# Fitting a minibinder to an Amycolatopsis SRPBCC protein

A tryptophan on a helix, with its broad aromatic ring, is the landmark of this binding site. The target is an SRPBCC domain-containing protein from Amycolatopsis, and the site runs from its helices across loops to a sheet bearing several arginines.

Target sequence: MGGTKLTSDDAVRTATGRGFGEWGEVLDAWGARGQGHGEIVGRLVEDYQLGNWWAQTVTVEYERSRGLRPRNGGRDGLFTVSASRTIEASVDDVYKAVAEPAAREEWLDGDRLALRTSQRNKSARFDWGDGATRVNIGFVDKGTKTRIALVHERIVDEETADNFKAYWRDSLTKLKTKLESS

Starting binder, 93 residues: SKKERQEELEDEIEEKADALAFYKGNPLDPKEREVAYDLTIEFLSLVAELKKISKRSREDLIKEGELLGGDKSELEAMSDDEILEFMFSFPIN

The two are predicted to dock like this:
């Protein structure tokens, strides 16, 4: 199970007295596999007096080393990707370009969004395709600009998630270009 | 390269922060709460990795602390190290 280490084994040993492998043994013996992230952090802080930085670092490395937290995946084995952009257009214009199907035809190739709920100029929640995955979009009014944030959740595997990441980054670039050229 | 990795991390952090802001600003169903929790953990791991290779600006630290529930005036009274300790003490539940 891959992932970027937060810090070196020498650094954690110098700072805490144990390497990541030794912490893993301590946590396994305690039963950390059956605990949530916050419970593990709390154990390390309260029982081993780790500072919060090291407690979080050890916990994330533990979770990744035991397959409890895959990269970009959640504990249910499903993947989430996100993308965001600042668009030099009003929040009204950005919201309408996203929420209305006819408007999406102008920038979103392969549109499979089906609106579930929305709050005007603040958020829009969609099903994607048959609804097995979902797309949530938020809008932040920045005056003459808008920050758009998109989260595509419930994706079944990493390859599909990577494809959606690229798709949404490209799609938001097209939206930005379209709205800034008017 | 180190510069290319730094830019990637900054982009990913910004995207995760924007995603978290969506979930913080809206009522959440149980599945959305799980997504927000997992995004928070990934966000913190990216911040930790970036901190190893680059100094975070104080403005960025305060913004990140606010995202994770800190009060702006209290954060502005903290040192950079205290802000980092605050951030890493509060995973979203």
């Amino acid at each position: 199970m891959g992932g970027t280490k937060l810090t070196s084994d020498d650094a954690v040993r110098t700072a805490t007295g144990r390497g990541f492998g030794e912490w893993g043994e301590v946590l396994d013996a305690w039963g950390a596999r059956g605990q949530g992230h916050g419970e593990i952090v709390g154990r390390l802080v309260e029982d081993y007096q780790l500072g919060n930085w090291w407690a979080q670092t050890v916990t994330v490395e533990y979770e990744r080393s035991r397959g409890l937290r895959p990269r970009n995946g959640g504990r249910d084995g499903l993947f989430t990707v996100s993308a965001s952009r600042t668009i030099e257009a009003s929040v009204d214009d950005v919201y309408k370009a996203v929420a209305e199907p006819a408007a999406r035809e102008e920038w979103l190739d392969g549109d499979r969004l089906a609106l579930r709920t929305s709050q005007r100029n603040k958020s829009a929640r969609f099903d994607w395709g048959d609804g097995a995955t979902r797309v949530n979009i938020g809008f932040v009014d920045k005056g003459t600009k808008t920050r758009i944030a998109l989260v595509h959740e419930r994706i079944v595997d990493e390859e599909t998630a990577d494809n959606f990441k690229a798709y949404w980054r490209d799609s938001l670039t097209k939206l930005k270009t379209k709205l800034e050229s008017s | 390269s180190k510069k290319e990795r730094q830019e990637e991390l900054e982009d990913e952090i910004e995207e995760k922060a924007d995603a978290l802001a969506f979930y913080k600003g809206n009522p959440l169903d149980p599945k959305e709460r799980e997504v927000a929790y997992d995004l928070t953990i990934e966000f913190l791991s990216l911040v930790a990795e970036l901190k190893k290779i680059s100094k975070r600006s104080r403005e960025d630290l305060i913004k990140e602390g606010e995202l994770l529930g800190g009060d702006k005036s209290e954060l502005e009274a903290m040192s950079d190290d205290e802000i980092l300790e605050f951030m890493f003490s509060f995973p979203i539940n």

All structures and binding outcomes here are computed predictions, not measurements. Edits always refer to the binder, and each design is made from the running best and compared with it.

## The target's helices and the binder's acidic residues

What do S45D in helix 2 and E85D in helix 5 do to the starting binder?

Result: Predicted affinity increases, and this design becomes the running best. Binder Asp45 makes a salt bridge with target Arg64, where serine made a hydrogen bond. Binder Asp85 hydrogen-bonds to the backbone of target Asn52 and Trp53, whereas glutamate reached only Asn52. Either edit could account for the gain.

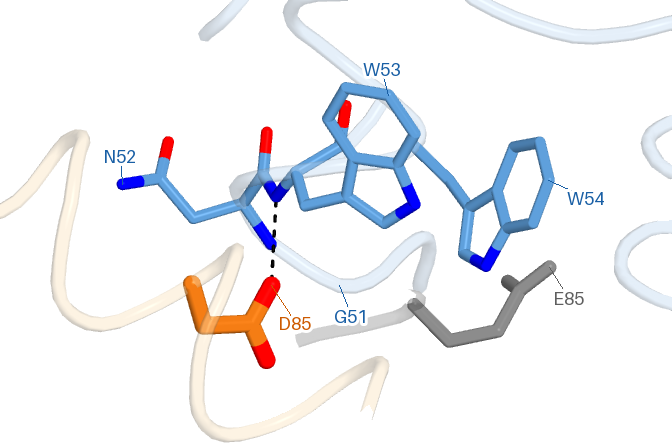
E85D beside target Gly51 to Trp54, with the old binder laid onto the new pose; the old side chain is gray, the new one orange and target residues blue. Dashes in these pictures mark polar contacts in a single prediction; only those that persist from model to model count as bonds in the text.

What follows from E15R in helix 1 together with D85H?

Result: The design is predicted to bind far worse. Binder Glu15 had salt bridges with target Lys165 and Arg169, and arginine instead puts a positive charge near Arg169. Binder His85 rests on target Trp54 without the backbone hydrogen bonds. Both changes plausibly hurt.

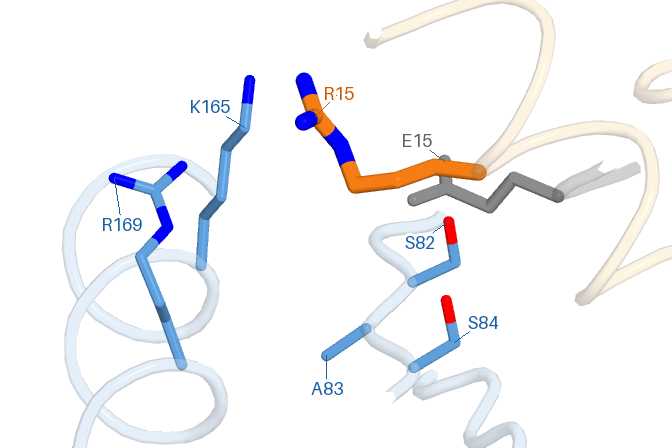
E15R with target Ser82, Ala83, Ser84, Lys165 and Arg169.

How does D85Y fare alone?

Result: Predicted affinity falls sharply. Tyrosine lies against target Trp53 but gives up aspartate's hydrogen bonds to the target backbone. Ring contact seems a poor substitute for a carboxylate here.

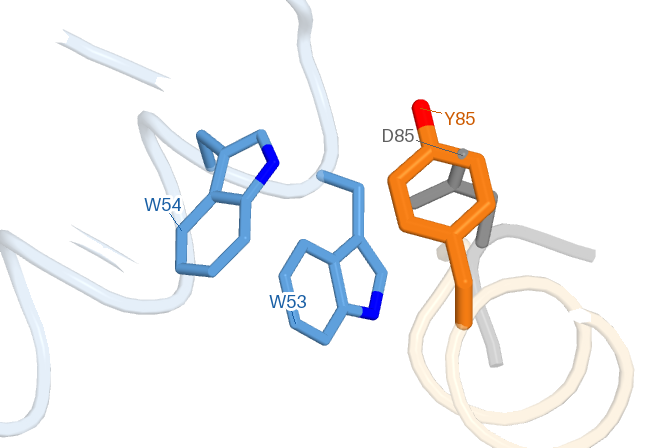
D85Y near target Trp53 and Trp54, with the old binder laid onto the new pose.

## Helix 1 and the target's sheet

What happens with F22T in helix 1 and E42S in helix 2?

Result: The design is far inferior by the score. It cannot be placed reliably on the target, so its contacts are unknown. Binder Phe22 covered target Ser123, Arg125, Asn136 and Ile137, while binder Glu42 had no consistent partner, making the missing ring the likelier cause.

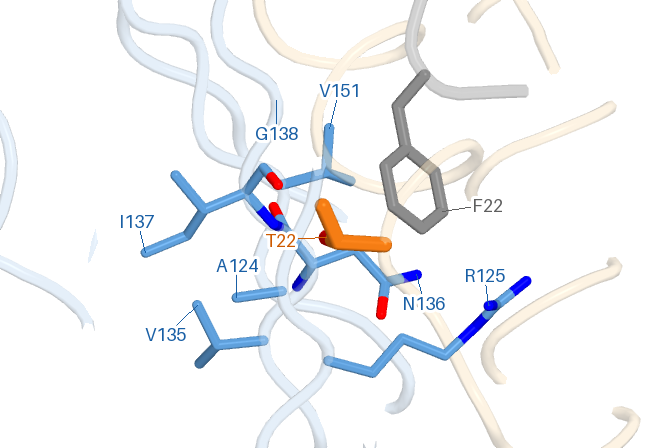
F22T near target Arg125, Asn136 and Ile137, with the variant laid onto the earlier pose.

What about Y23R, one position along?

Result: Predicted affinity decreases greatly, and the binding pose becomes uncertain. The tyrosine hydrogen-bonded to target Asn136 and Glu153 and leaned on Val151. A long, positive side chain may be unwelcome on this arginine-rich sheet, despite the nearby glutamate.

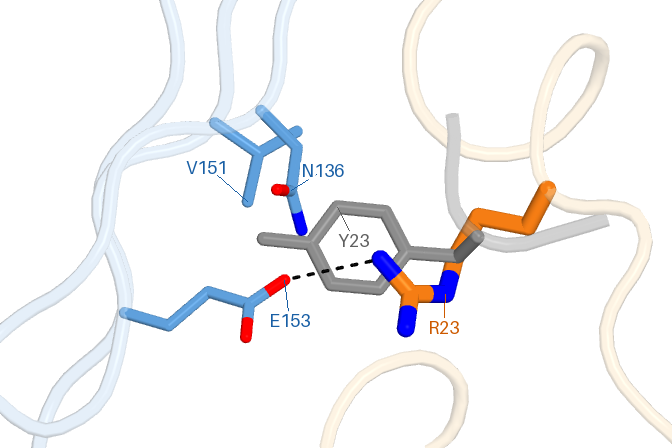
Y23R with target Asn136, Val151 and Glu153.

How does the binder respond to D18R in helix 1 plus A48E in helix 2?

Result: It is predicted to bind much worse, with no dependable pose. Binder Asp18 had a hydrogen bond to target Ser84 and a salt bridge with Arg147, so reversing its charge probably brings repulsion. Binder Ala48 only grazed target Lys5, but its replacement may also contribute.

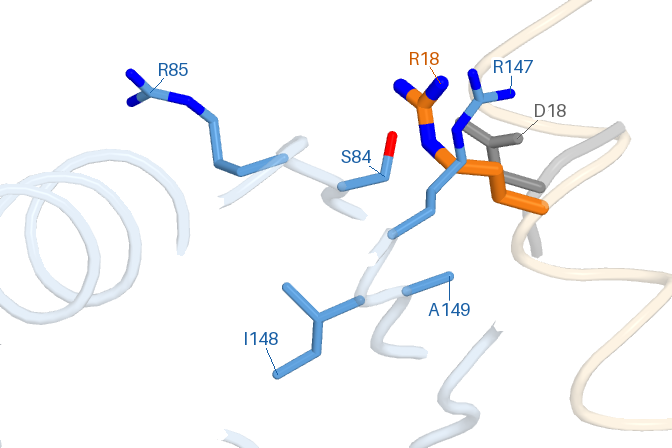
D18R near target Ser84 and Arg147, with the variant laid onto the earlier pose.

What comes of K16L in helix 1 and E32F in helix 2?

Result: Predicted affinity falls steeply. Binder Leu16 removes a positive charge near target Lys165 and just brushes Ser82. Binder Phe32 contacts target Arg125 without glutamate's salt bridge, and binder Phe22 and Pro27 lose their hold on that arginine. This disruption may outweigh any relief of repulsion.

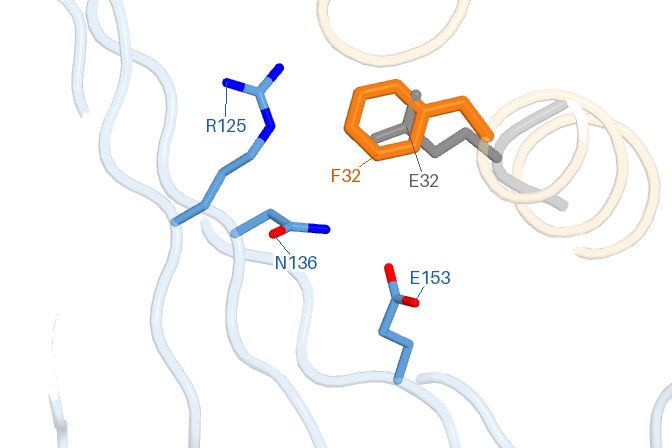
E32F with target Arg125, Asn136 and Glu153.

## The tryptophan patch and the sheet

What is the effect of D85E with F88S, both in helix 5?

Result: Predicted affinity is about unchanged, and the running best stays. Binder Glu85 keeps the hydrogen bonds to the backbone of target Asn52 and Trp53. Binder Ser88, like the phenylalanine before it, contacts target Asn52, Trp53 and Gln56. The ring appears dispensable, at least in this pairing.

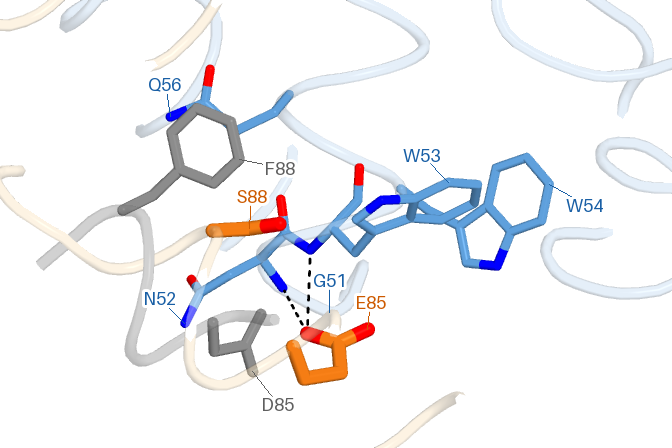
D85E and F88S with target Gly51 to Trp54 and Gln56.

How do A19V in helix 1 and E32D perform together?

Result: The design is predicted to bind far worse. Binder Val19 presses on target Ala149, which alanine scarcely reached, and binder Asp32 retains the salt bridge with target Arg125. Meanwhile, binder Phe22 loses target Ser123, Arg125 and Asn136 and meets Val140. Extra bulk at position 19 may shift the helix, though the shorter acid could also matter.

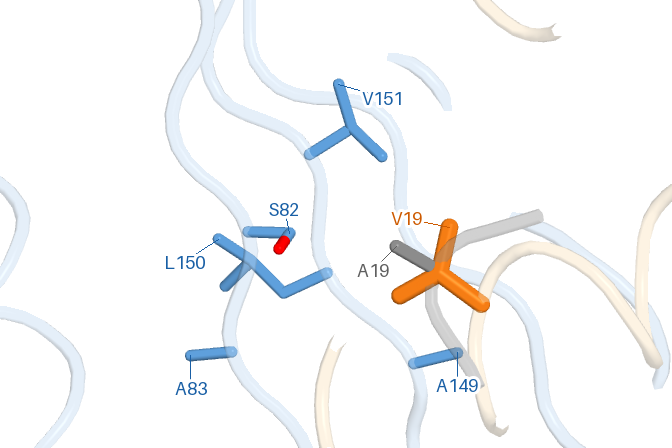
A19V with target Ser82, Ala149 and Val151.

What do L44R in helix 2 and R56N in a binder loop bring?

Result: Predicted affinity rises, and both edits join the running best. Leucine touched only target Trp53, while binder Arg44 lies along target Trp53, Gln56 and Thr57 and hydrogen-bonds to Thr57. Arginine's long stem and polar tip suit such a mixed surface. Binder position 56 has no lasting contact before or after, so L44R is the likelier contributor, although it is not tested alone.

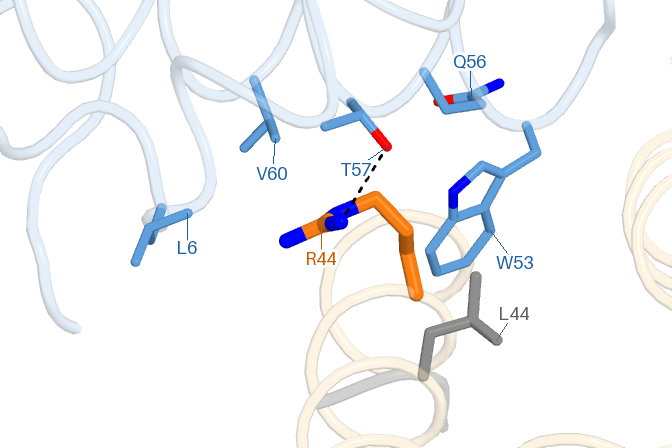
L44R with target Trp53, Gln56 and Thr57.

Where does Y23L lead when paired with N93L at the binder's C-terminus?

Result: The design is about level by the score, and neither edit is kept. Binder Leu23 loses tyrosine's contacts with target Asn136, Val151 and Glu153, while binder Leu93 settles more closely on target Gly38. Unless these changes offset each other, the earlier Y23R result probably reflects adding arginine more than losing tyrosine.

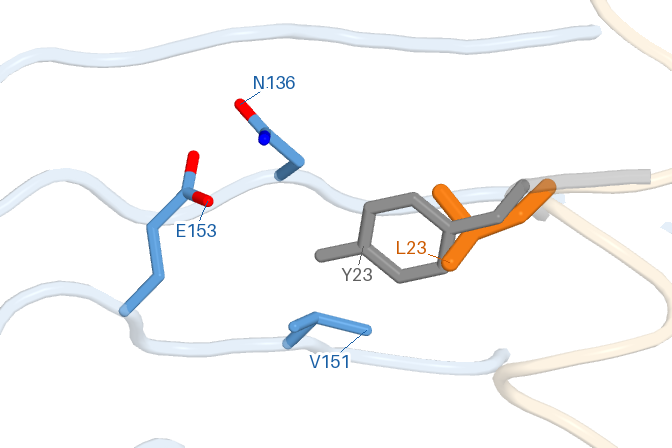
Y23L with target Asn136, Val151 and Glu153.

## Along binder helices 1 and 2

What does I41Y do in the middle of helix 2?

Result: Predicted affinity decreases. Isoleucine sat among target His37, Val60 and Arg69. Tyrosine leaves His37, reaches target Glu63 and hydrogen-bonds to Arg64, while binder Leu39 loses target Thr80. The ring may be too large to let the helix sit well, even with a new hydrogen bond.

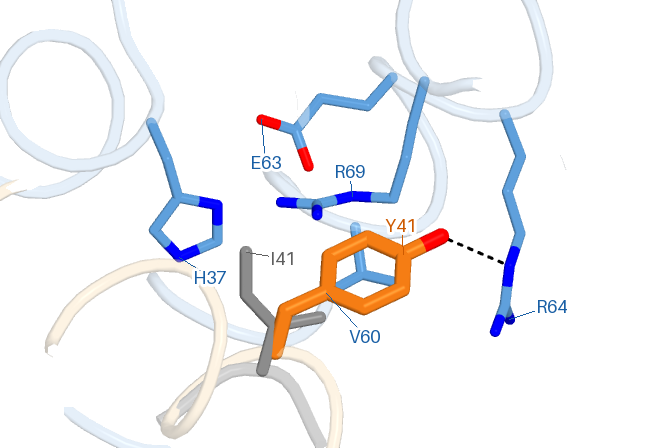
I41Y with target His37, Val60, Glu63, Arg64 and Arg69.

How about E15Q together with L84W in helix 5?

Result: This design is predicted to bind much worse. Neutral binder Gln15 loses the salt bridges to target Lys165 and Arg169. Binder Trp84 keeps leucine's contact with target Trp53 and adds Leu6, but binder Val47 comes off Trp53. As with E15R, the missing acid is a reasonable suspect, though neither design isolates it.

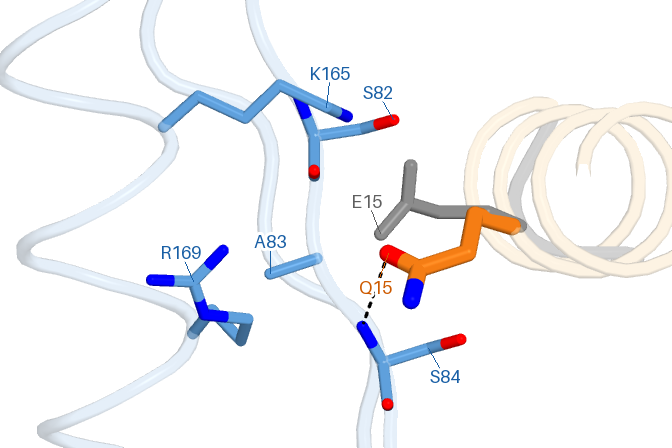
E15Q with target Ser82, Ala83, Ser84, Lys165 and Arg169.

What happens with A19Y alone?

Result: Predicted affinity falls a long way. Where alanine skimmed the sheet, tyrosine contacts target Asn136, Ala149, Leu150 and Val151, but binder Phe22 loses target Ser123, Asn136 and Ile137. This echoes the valine design and suggests that a small residue here lets Phe22 seat itself.

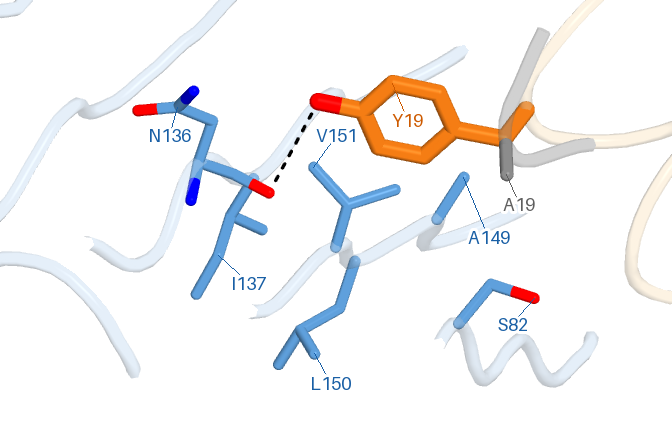
A19Y with target Asn136, Ala149, Leu150 and Val151.

What results from K16M in helix 1 and R33G in helix 2?

Result: The design is far inferior by the score. Binder Met16 removes the like charge near target Lys165 and lightly touches Ser82, while binder position 33 has no regular partner in either form. The contacts do not explain so large a drop. Glycine may destabilize helix 2, or binder Lys16 may matter in some less visible way.

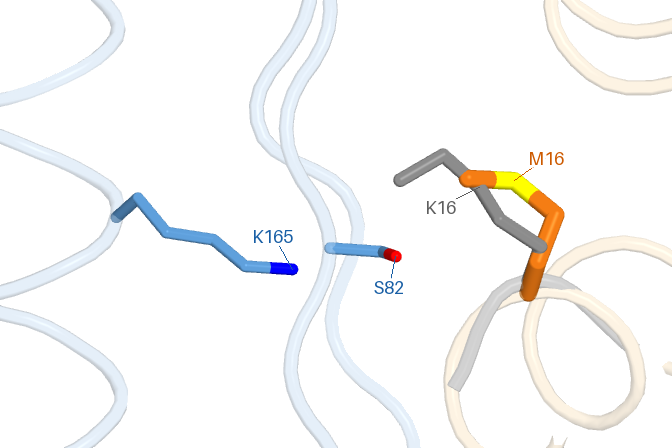
K16M with target Ser82 and Lys165.

How does helix 2 take Y37T and V47M?

Result: Predicted affinity decreases sharply. Binder Tyr37 spanned target His37 and Gly38, whereas threonine reaches only the histidine. Binder Met47 touches target Trp53 as valine did, and binder Asp38 loses its hydrogen bond to the backbone of target Arg75. Losing the ring's coverage may be costly, but the edits cannot be separated.

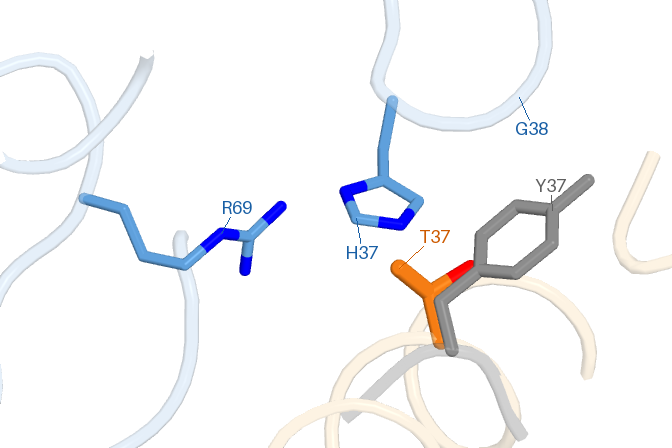
Y37T with target His37, Gly38 and Arg69.

What is the effect of I41T?

Result: The design is predicted to bind better and becomes the running best. Threonine keeps isoleucine's contacts with target Val60 and Arg69 and drops His37. No new contact explains the gain. Taken with I41Y, it suggests that a smaller side chain fits this partly polar spot more easily.

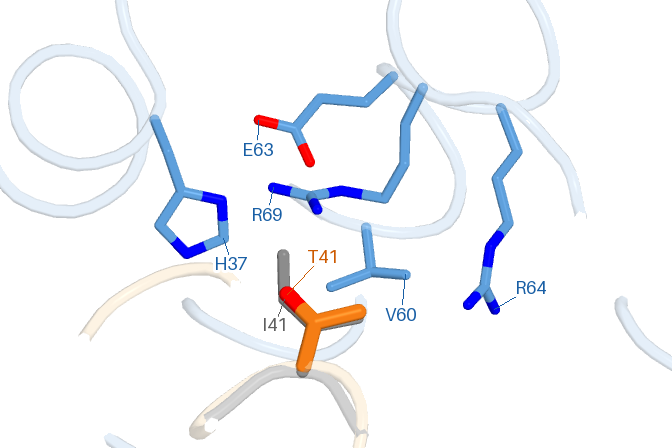
I41T with target His37, Val60, Glu63, Arg64 and Arg69.

## The whole interface

The best design overall carries I41T, L44R, S45D, R56N and E85D. It is predicted to bind far better than the start, and its interface is modelled with confidence.

Final sequence: SKKERQEELEDEIEEKADALAFYKGNPLDPKEREVAYDLTTEFRDLVAELKKISKNSREDLIKEGELLGGDKSELEAMSDDEILDFMFSFPIN

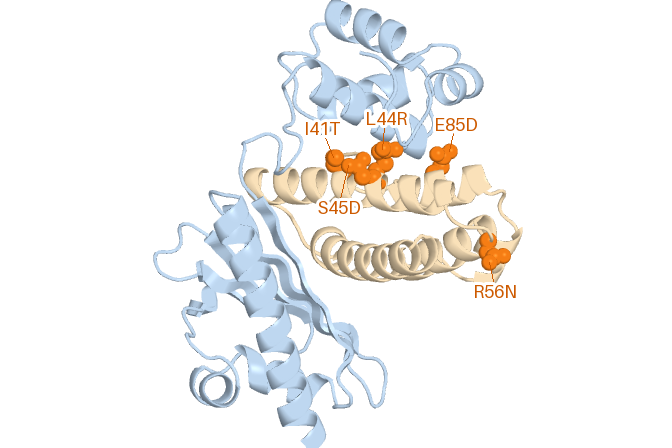
The final complex, with the target pale blue, the binder pale orange and side chains that differ from the start as orange spheres.

Against the target's sheet, the predictions favor acids at binder positions 15, 18 and 32, facing target Lys165, Arg147 and Arg125 respectively, and a phenylalanine at 22. These preferences come from paired edits and remain tentative. Single edits argue against a bulky replacement for binder Ala19 and against arginine at 23, where tyrosine serves and leucine appears tolerated.

Against the target's helices, the predictions favor a small threonine at binder position 41 and a carboxylate at 85 that can reach the backbone of target Asn52 and Trp53. With less certainty, they favor binder Arg44 alongside target Trp53, binder Asp45 opposite target Arg64, and keeping binder Tyr37. Avoid aromatic rings at binder positions 41 and 85, positive charges in place of the paired acids, and bulk that gains local contact while pulling binder Phe22 from its place on the sheet.